The target was a DUF5642 domain-containing protein.

Target sequence: MASIASLALAGFFLWTGTAGASEWAAQAPSPVLKAPETIFVRLTGYNAVPEQTDGDPHITASGAFSNPDVIAARSRDLADSLPFGTVIMLESPQKSNSCGFDTVDHLIGYRVIADTMHESKRKQVDIMFDTADTVLMEVSGNPQKATNPAVALGVCRVSIRVVGKIALKDIPATQAHLARLMNRALALR

Starting minibinder sequence: MEYRGKFEVEGKISLPEAVAAFEKMALEKFGVDDSWDIDIKVIPIKRYPDGTVLFAAEVVVSN

The two are predicted to dock like this:
């Protein structure tokens, strides 16, 4: 089977493969192969305060170090669907005229659920944006204006794709690192 | 040993897809494989009205 070194080739069936494949797979985030039912949430965002963007560590409700680049919070009613450590991607199920998701989604990437929201929130996910980020947004159909991403987002109804799970101690500090880990794990399926 | 480069990719792709493209481009350009340490700093530069996004990155590979 030309695929043993690469049992790894497609990544599936590594359990029939070699010990080497299992060792590096043990360090990777685990992909979720069985997608749950579609989860729709309200998506909000806010800007990180300067102290947070200066690398000041934040201890989340999960006890993990977090950095706004890779963490998302969820409302408490979503704990069973989105337990801490769940890696998600946010998707617009269809274009929304009242929502700026399509204006800002290029800034979001993958997110790890590792924090909670105020107990009054339900079916909601919250994303922090860097205060230095801006996006271009038409105002009244006229000239594009540089706008704060959290303002441009507003409140959106989005769907959540669960793409994997990562141990809280292994959450990377940057979006690029998280994306590399998840992309590699998903390619192995 | 260390190599460093700047890259751009443009398309109707997500941020994670752009990161994957940058990794591939850097490994090819520098002639190294994925056993090297790779550090990617990615910046979304511009989103066009049709949904195309321009991403830029600086990639450092080292062993």
């Amino acid at each position: 089977m030309a695929s043993i070194a690469s049992l790894a080739l497609a990544g599936f069936f590594l359990w029939t493969g070699t010990a080497g494949a299992s060792e590096w797979a043990a360090q990777a985030p685990s992909p979720v192969l069985k997608a749950p039912e579609t989860i729709f949430v309200r998506l909000t965002g806010y800007n990180a305060v300067p102290e947070q963007t200066d690398g000041d560590p934040h201890i989340t409700a999960s006890g993990a170090f977090s950095n706004p680049d890779v963490i998302a919070a969820r409302s408490r009613d979503l704990a069973d669907s989105l337990p801490f450590g769940t890696v998600i991607m946010l998707e617009s199920p269809q274009k929304s005229n009242s929502c700026g998701f399509d204006t800002v989604d290029h800034l979001i990437g993958y997110r790890v659920i590792a924090d909670t929201m105020h107990e009054s929130k339900r079916k909601q996910v919250d994303i922090m944006f860097d205060t230095a980020d801006t996006v271009l947004m038409e105002v009244s159909g006229n000239p594009q204006k540089a706008t704060n991403p959290a303002v441009a987002l507003g409140v959106c109804r989005v769907s959540i794709r669960v793409v994997g799970k990562i141990a809280l101690k292994d959450i990377p500090a940057t979006q690029a690192h998280l994306a590399r880990l998840m992309n590699r794990a998903l390619a192995l399926r | 040993m260390e190599y460093r480069g700047k890259f751009e990719v443009e398309g109707k792709i997500s941020l994670p897809e752009a990161v994957a493209a940058f990794e591939k481009m850097a490994l090819e350009k520098f002639g190294v494989d994925d056993s090297w340490d790779i550090d990617i700093k990615v910046i979304p530069i511009k989103r066009y009205p049709d949904g195309t996004v321009l991403f830029a990155a600086e990639v450092v590979v080292s062993n």

All structures and outcomes described here were computed, not measured.

## Candidate 1

The binder received glutamate in place of Ser14, isoleucine in place of Leu15 and alanine in place of Pro44. On the target, Ser14 had grazed Met89, Leu15 had met Gly109 and Gln175, and Pro44 had rested on His106 and Leu107. With these mutations, predicted affinity fell sharply, so the starting design remained the current lead. No reliable pose emerged to show which mutation mattered.

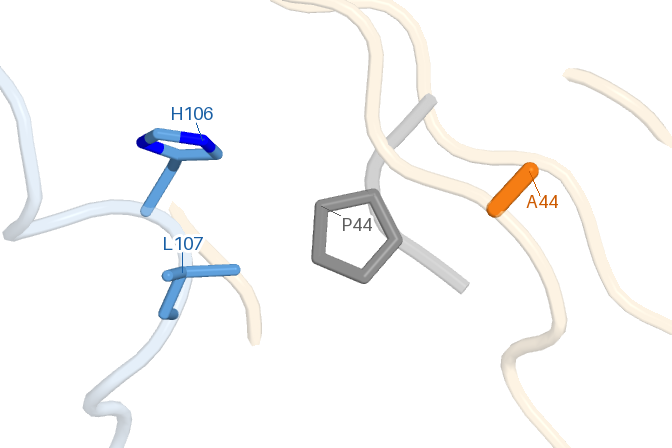
Alanine (orange) in place of Pro44 (gray), overlaid on the earlier pose beside target His106 and Leu107 (blue). In every panel, a dashed line is a polar contact in that particular model; the description keeps to bonds found in a majority of the models.

## Candidate 2

Two strand positions changed: leucine in place of Val42, which had skimmed target Ala176, and glutamate in place of Lys46, which had no steady partner. The predicted outcome was an improvement, and this became the current lead. Leu42 packed against Ala176 and Leu15 reached target Leu107, although Pro16 and Arg47 lost some packing. The longer leucine may have filled space better, but neither mutation was tested alone.

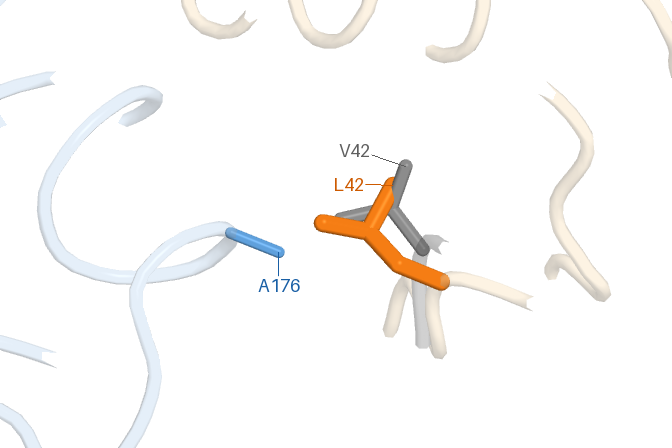
Leucine in place of Val42, beside target Ala176.

## Candidate 3

Isoleucine went in place of Val19, a helix residue against target Ala176 and Ala179, and alanine in place of Pro49, which had brushed target Gln144. The pair weakened the modelled interaction and was dropped. Ile19 kept both partners, but Leu15 lost target Leu107 and Leu42 lost Ala176, perhaps because the added bulk held them away.

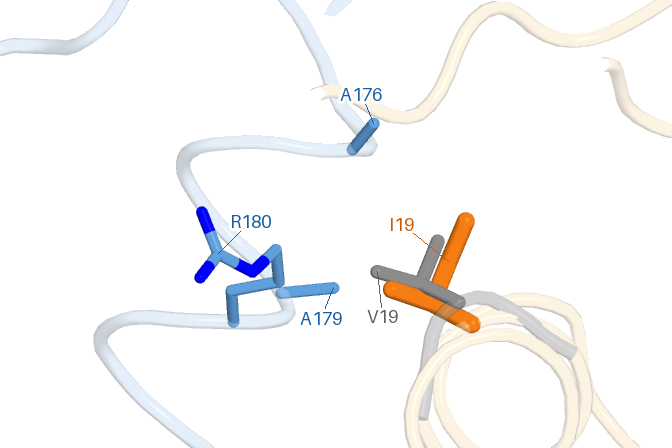
Isoleucine in place of Val19, with target Ala176, Ala179 and Arg180.

## Candidate 4

This candidate had glutamine in place of Leu15, which had leaned from the helix onto target Leu107. With it installed, the binder was predicted to be far inferior. Gln15 hydrogen-bonded to the backbone of target His106 and touched Gly109 and Gln175, while binder Leu42 left target Ala176. The polar contact apparently could not replace hydrophobic packing.

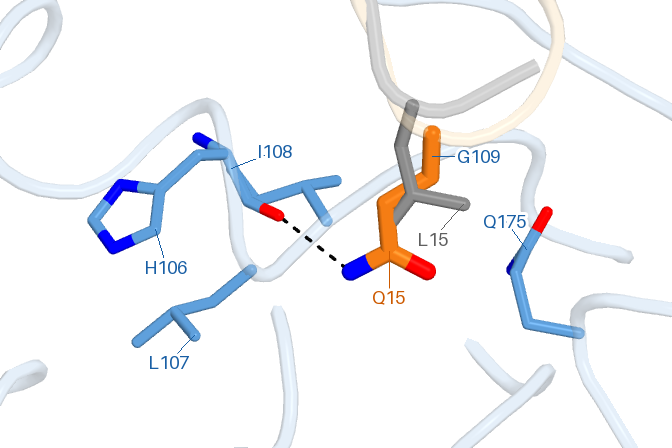
Glutamine in place of Leu15, with target His106, Leu107, Gly109 and Gln175.

## Candidate 5

The mutations were glutamine in place of Glu23, serine in place of Arg47 and leucine in place of Phe55. On the target, Glu23 had formed salt bridges with Arg180 and Arg184, Arg47 had engaged Asp102, Thr103 and His106, and Phe55 had met His106. Computed binding fell far short of the current lead's. Gln23 hydrogen-bonded to Arg180, Ser47 made only glancing contacts and Leu55 made no steady ones. Lost charge pairing and packing probably outweighed Pro49's new contact with target Glu138.

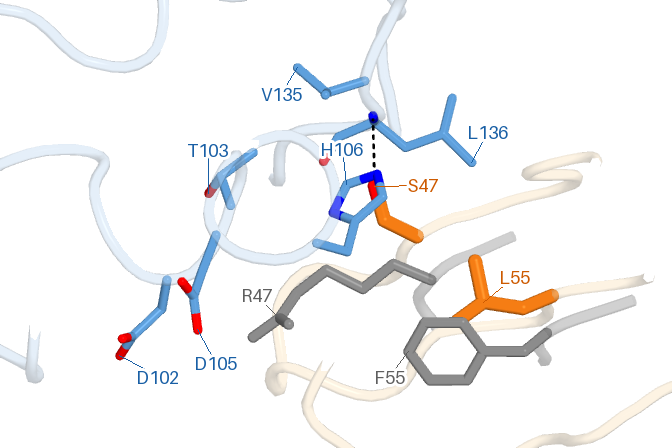
Serine in place of Arg47 and leucine in place of Phe55, near target Asp102, Thr103 and His106.

## Candidate 6

Glutamate stood in place of Leu15, previously against target Leu107, and leucine in place of Arg47, previously against target Asp102, Thr103 and His106. The binder was now expected to bind much less readily. It could not be placed confidently; burying a charge and removing a hydrogen bond were both plausible causes.

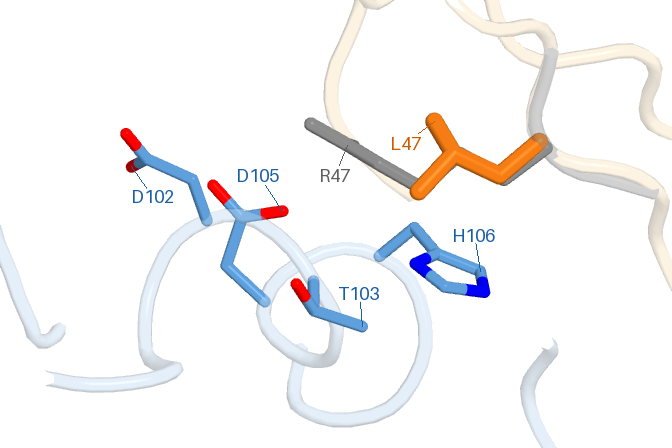
Leucine in place of Arg47, overlaid on the earlier pose near target Asp102, Thr103 and His106.

## Candidate 7

Aspartate went in place of Glu23, the partner of target Arg180 and Arg184, and glutamine in place of Arg47, which had hydrogen-bonded to the backbone of target Asp102. With both mutations, predicted affinity decreased. The pose shifted, Asp23 paired only with Arg180, and Gln47 bonded to the backbones of target Thr103 and Leu136. Shorter reach or the missing positive charge could have been responsible.

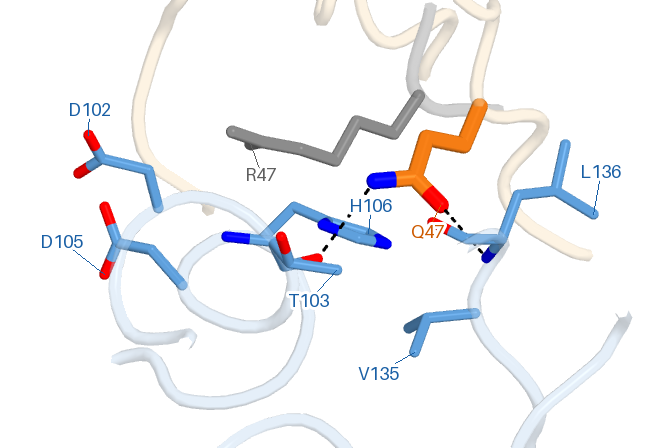
Glutamine in place of Arg47, with target Asp102, Thr103, His106 and Leu136.

## Candidate 8

One mutation was made: lysine in place of Arg47, the strand residue facing target Asp102, Thr103 and His106. The modelled outcome was an improvement, and this became the current lead. Lys47 kept the Asp102 backbone bond and His106 packing, and restored a salt bridge to target Asp105 seen in the starting design. Its compact charged tip may have suited that acidic patch better.

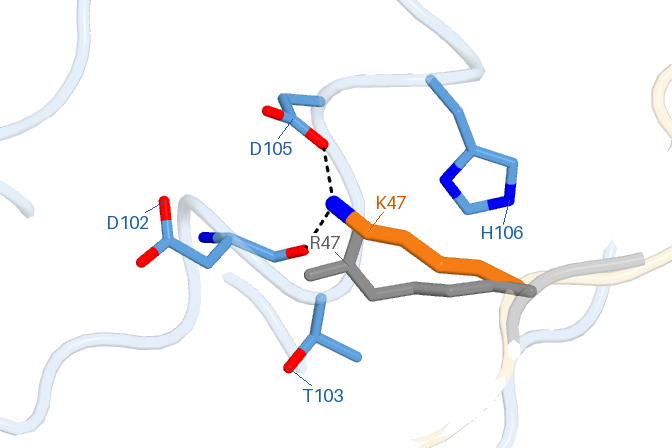
Lysine in place of Arg47, with target Asp102, Asp105 and His106.

## Candidate 9

Alanine went in place of Pro16, which had nestled against target Met89, Gly109 and Tyr110, and leucine in place of Phe55, by now only grazing target His106. Together they greatly weakened the predicted interaction. Ala16 kept Tyr110 and its backbone hydrogen bond to target Asn183 but lost Met89 and Gly109, while Leu55 had no steady contact. Losing the proline ring's packing likely contributed.

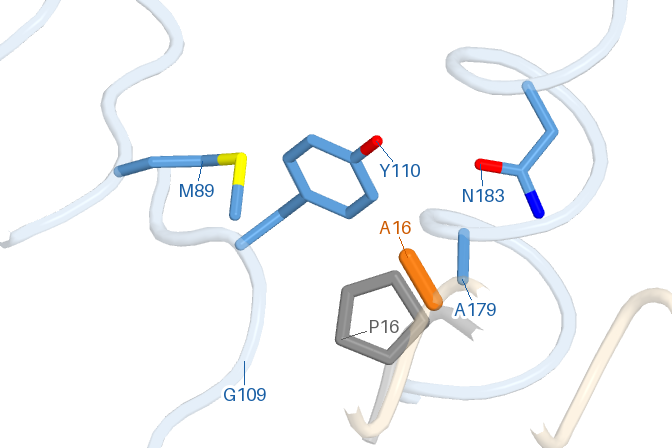
Alanine in place of Pro16, with target Met89, Gly109, Tyr110 and Asn183.

## Candidate 10

This candidate carried threonine in place of Lys47, the link to target Asp102, Asp105 and His106. With threonine installed, the model gave a far inferior binder. Thr47 merely brushed Asp102 and His106, presumably lacking both the reach for the hydrogen bond and the charge for the salt bridge.

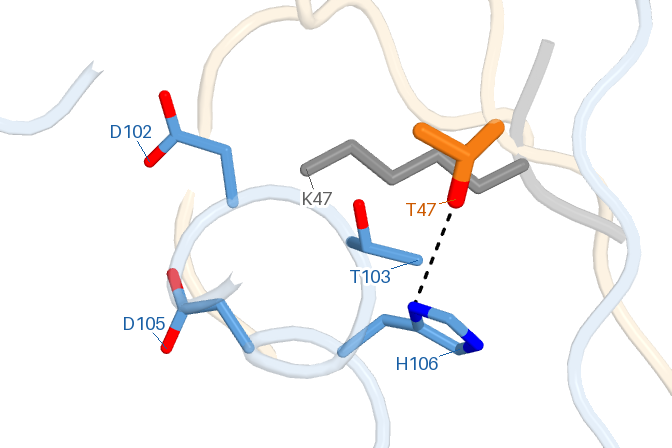
Threonine in place of Lys47, with target Asp102, Asp105 and His106.

## Candidate 11

The binder took glycine in place of Pro16, glutamine in place of Glu23 and methionine in place of Phe55. On the target, Pro16 had touched Met89, Gly109 and Tyr110, Glu23 had paired with Arg180, and Phe55 had skimmed His106. Predicted binding badly underperformed the current lead's. No dependable pose was found, though a floppier helix and a lost salt bridge were possible reasons.

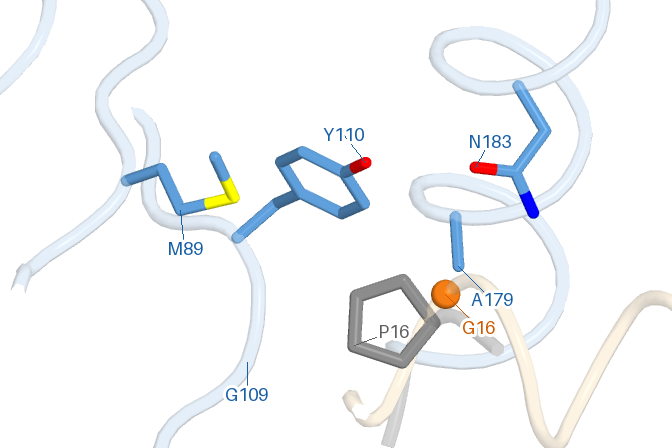
Glycine in place of Pro16, with target Met89, Gly109 and Tyr110.

## Candidate 12

Leucine went in place of Pro49, a loop residue just reaching target Gln144. The binder was expected to bind about as before, and the current lead stood. Leu49 lay against target Leu136, Met137, Glu138 and Pro143; why this added packing brought no clear gain was not evident.

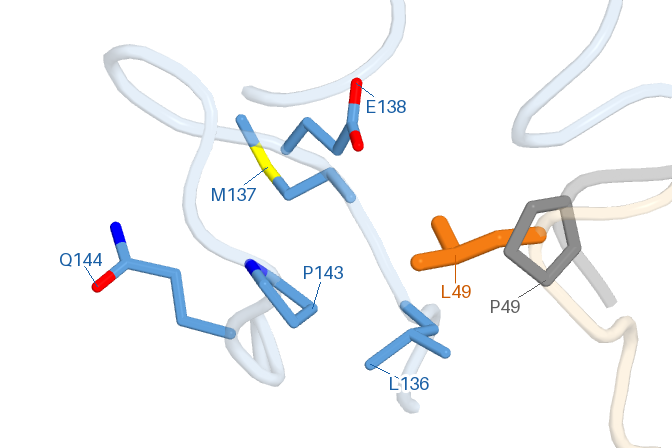
Leucine in place of Pro49, with target Leu136, Met137, Glu138 and Pro143.

## Candidate 13

Lysine stood in place of Ser14, which had grazed target Met89, and arginine in place of Ile40, a strand residue against target Ala176 and Arg180. With this pair, computed affinity dropped steeply. There was no trustworthy pose, but a long cation would probably fit poorly in a nonpolar contact beside Arg180.

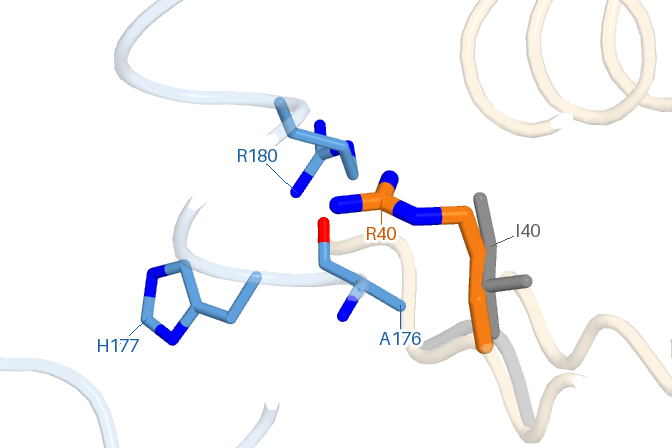
Arginine in place of Ile40, overlaid on the earlier pose near target Ala176, His177 and Arg180.

## Candidate 14

The mutations were alanine in place of Pro16, leucine in place of Val19 and alanine in place of Val53. On the target, Pro16 had contacted Met89, Gly109 and Tyr110; Val19 had met Ala176, Ala179 and Arg180; and Val53 had touched His106. The predicted outcome was a large decline. No pose was convincing, possibly because several close-fitting side chains changed shape at once.

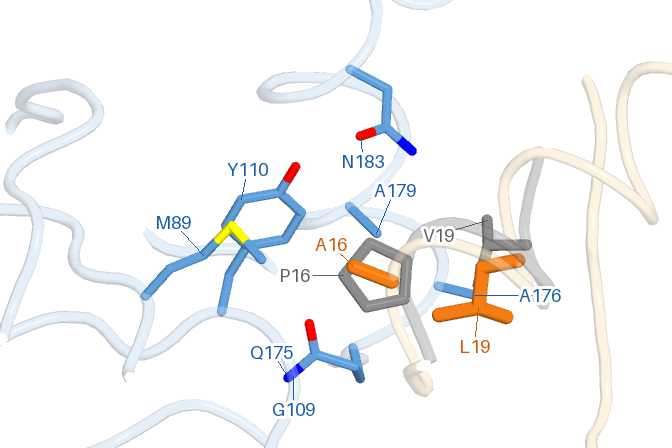
Alanine in place of Pro16 and leucine in place of Val19, near target Gly109, Tyr110, Ala176 and Ala179.

## Candidate 15

Alanine in place of Pro16 came with methionine in place of Ile40 and serine in place of Pro44. On the target, Pro16 had covered Met89, Gly109 and Tyr110, Ile40 had met Ala176 and Arg180, and Pro44 had touched Leu107. The combination weakened the modelled interaction. In a shifted pose, Met40 kept its partners, but Ala16 packed only against Tyr110, Ser44 disengaged and Val19 lost Ala176. Thinner packing was the likely cost.

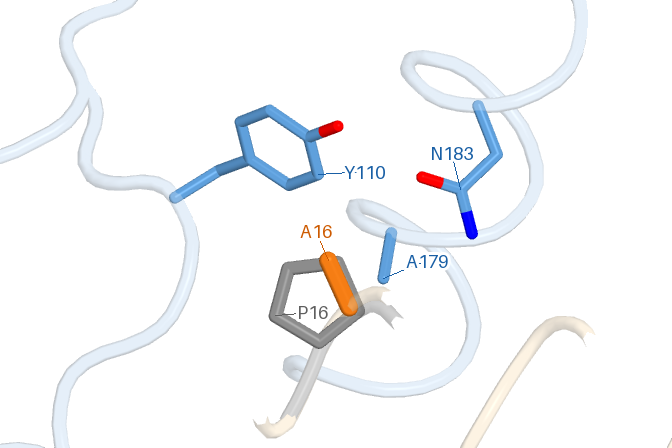
Alanine in place of Pro16, with the old binder overlaid on the new pose near target Tyr110, Ala179 and Asn183.

## Candidate 16

This candidate combined lysine in place of Ile43, leucine in place of Pro49 and isoleucine in place of Val59. Pro49 had brushed target Gln144; the others had no steady contact. With these installed, the binder was predicted to be superior and became the current lead. Leu49 settled against target Leu136, Met137 and Pro143, while Lys43 and Ile59 stayed off the interface. Since Leu49 alone had changed little, contacts did not fully explain the gain.

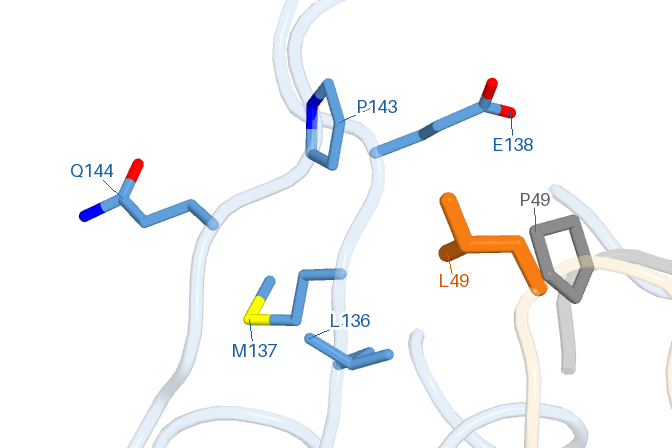
Leucine in place of Pro49, with target Leu136, Met137, Pro143 and Gln144.

## Candidate 17

Arginine went in place of Glu23, which had bridged target Arg180 and Arg184, and asparagine in place of Phe55, lightly touching target His106. Computed binding trailed the current lead's by a wide margin. No credible pose resulted; repulsion between arginines was a likely factor, though Asn55 could also have disturbed the fold.

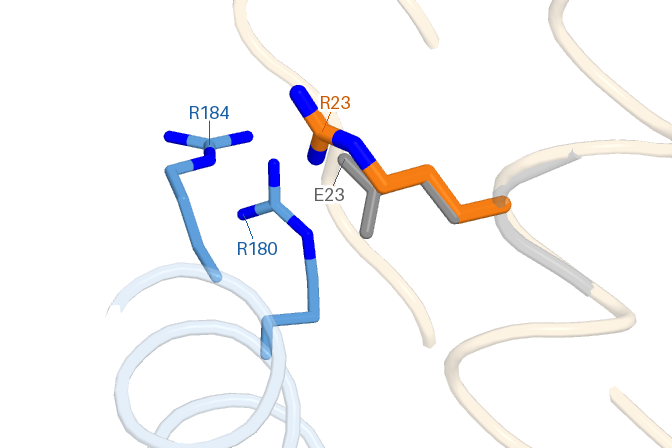
Arginine in place of Glu23, overlaid on the earlier pose beside target Arg180 and Arg184.

## Candidate 18

Isoleucine stood in place of Glu10, a strand residue without a steady target partner. The binder was predicted to bind much as before, and the mutation was not kept. Ile10 also stayed clear of the target, which probably explained the result.

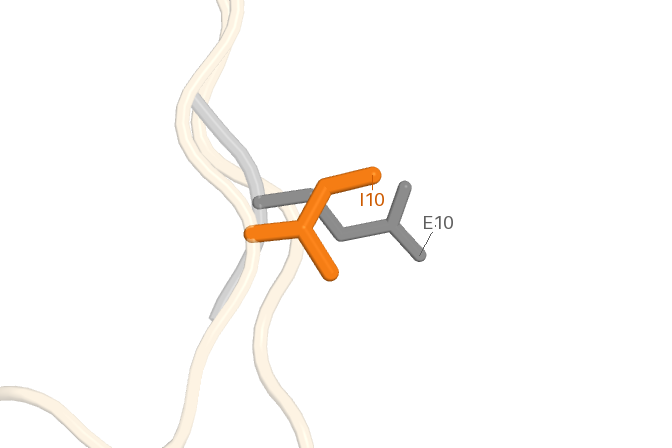
Isoleucine in place of Glu10, with no target residue near enough to draw.

## What the predictions favored

The best design was candidate 16, predicted to bind far better than the start. It carried Leu42, Lys43, Glu46, Lys47, Leu49 and Ile59.

Final sequence: MEYRGKFEVEGKISLPEAVAAFEKMALEKFGVDDSWDIDIKLKPIEKYLDGTVLFAAEIVVSN

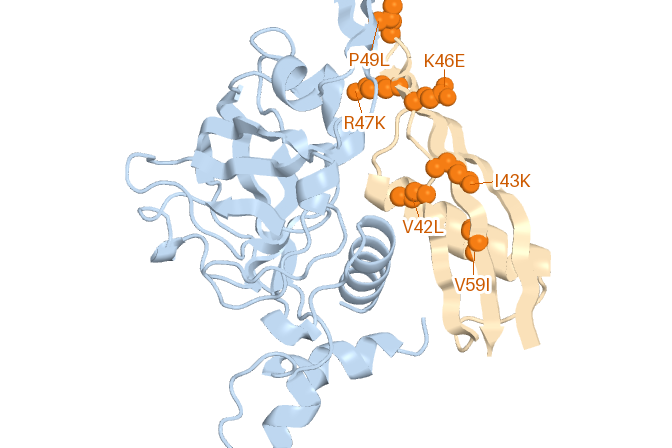
The final complex, with the target pale blue, the binder pale orange and mutated side chains as orange spheres.

The predictions favored a snug nonpolar center. Binder Leu15 and Pro16 met the target's Gly109–Tyr110 loop, while Val19, Ile40 and Leu42 covered the target helix around Ala176, and Ile45 and Val53 sat against target His106. The backbones of binder Pro16 and Ile38 hydrogen-bonded to target Asn183 and Arg180, respectively. Leu49 extended the packing toward target Leu136, without clear benefit alone.

Around that center, the predictions preferred long, complementary charges: binder Glu23 for target Arg180 and Arg184, and binder Lys47 for target Asp105 and the Asp102 backbone. The clearest things to avoid were polar glutamine at binder position 15 and short, neutral threonine at 47. Replacing Pro16, Pro44 or Phe55, enlarging Val19, putting a charge at 40, and shortening Glu23 or changing its charge were also disfavored, though each was tested only alongside other mutations.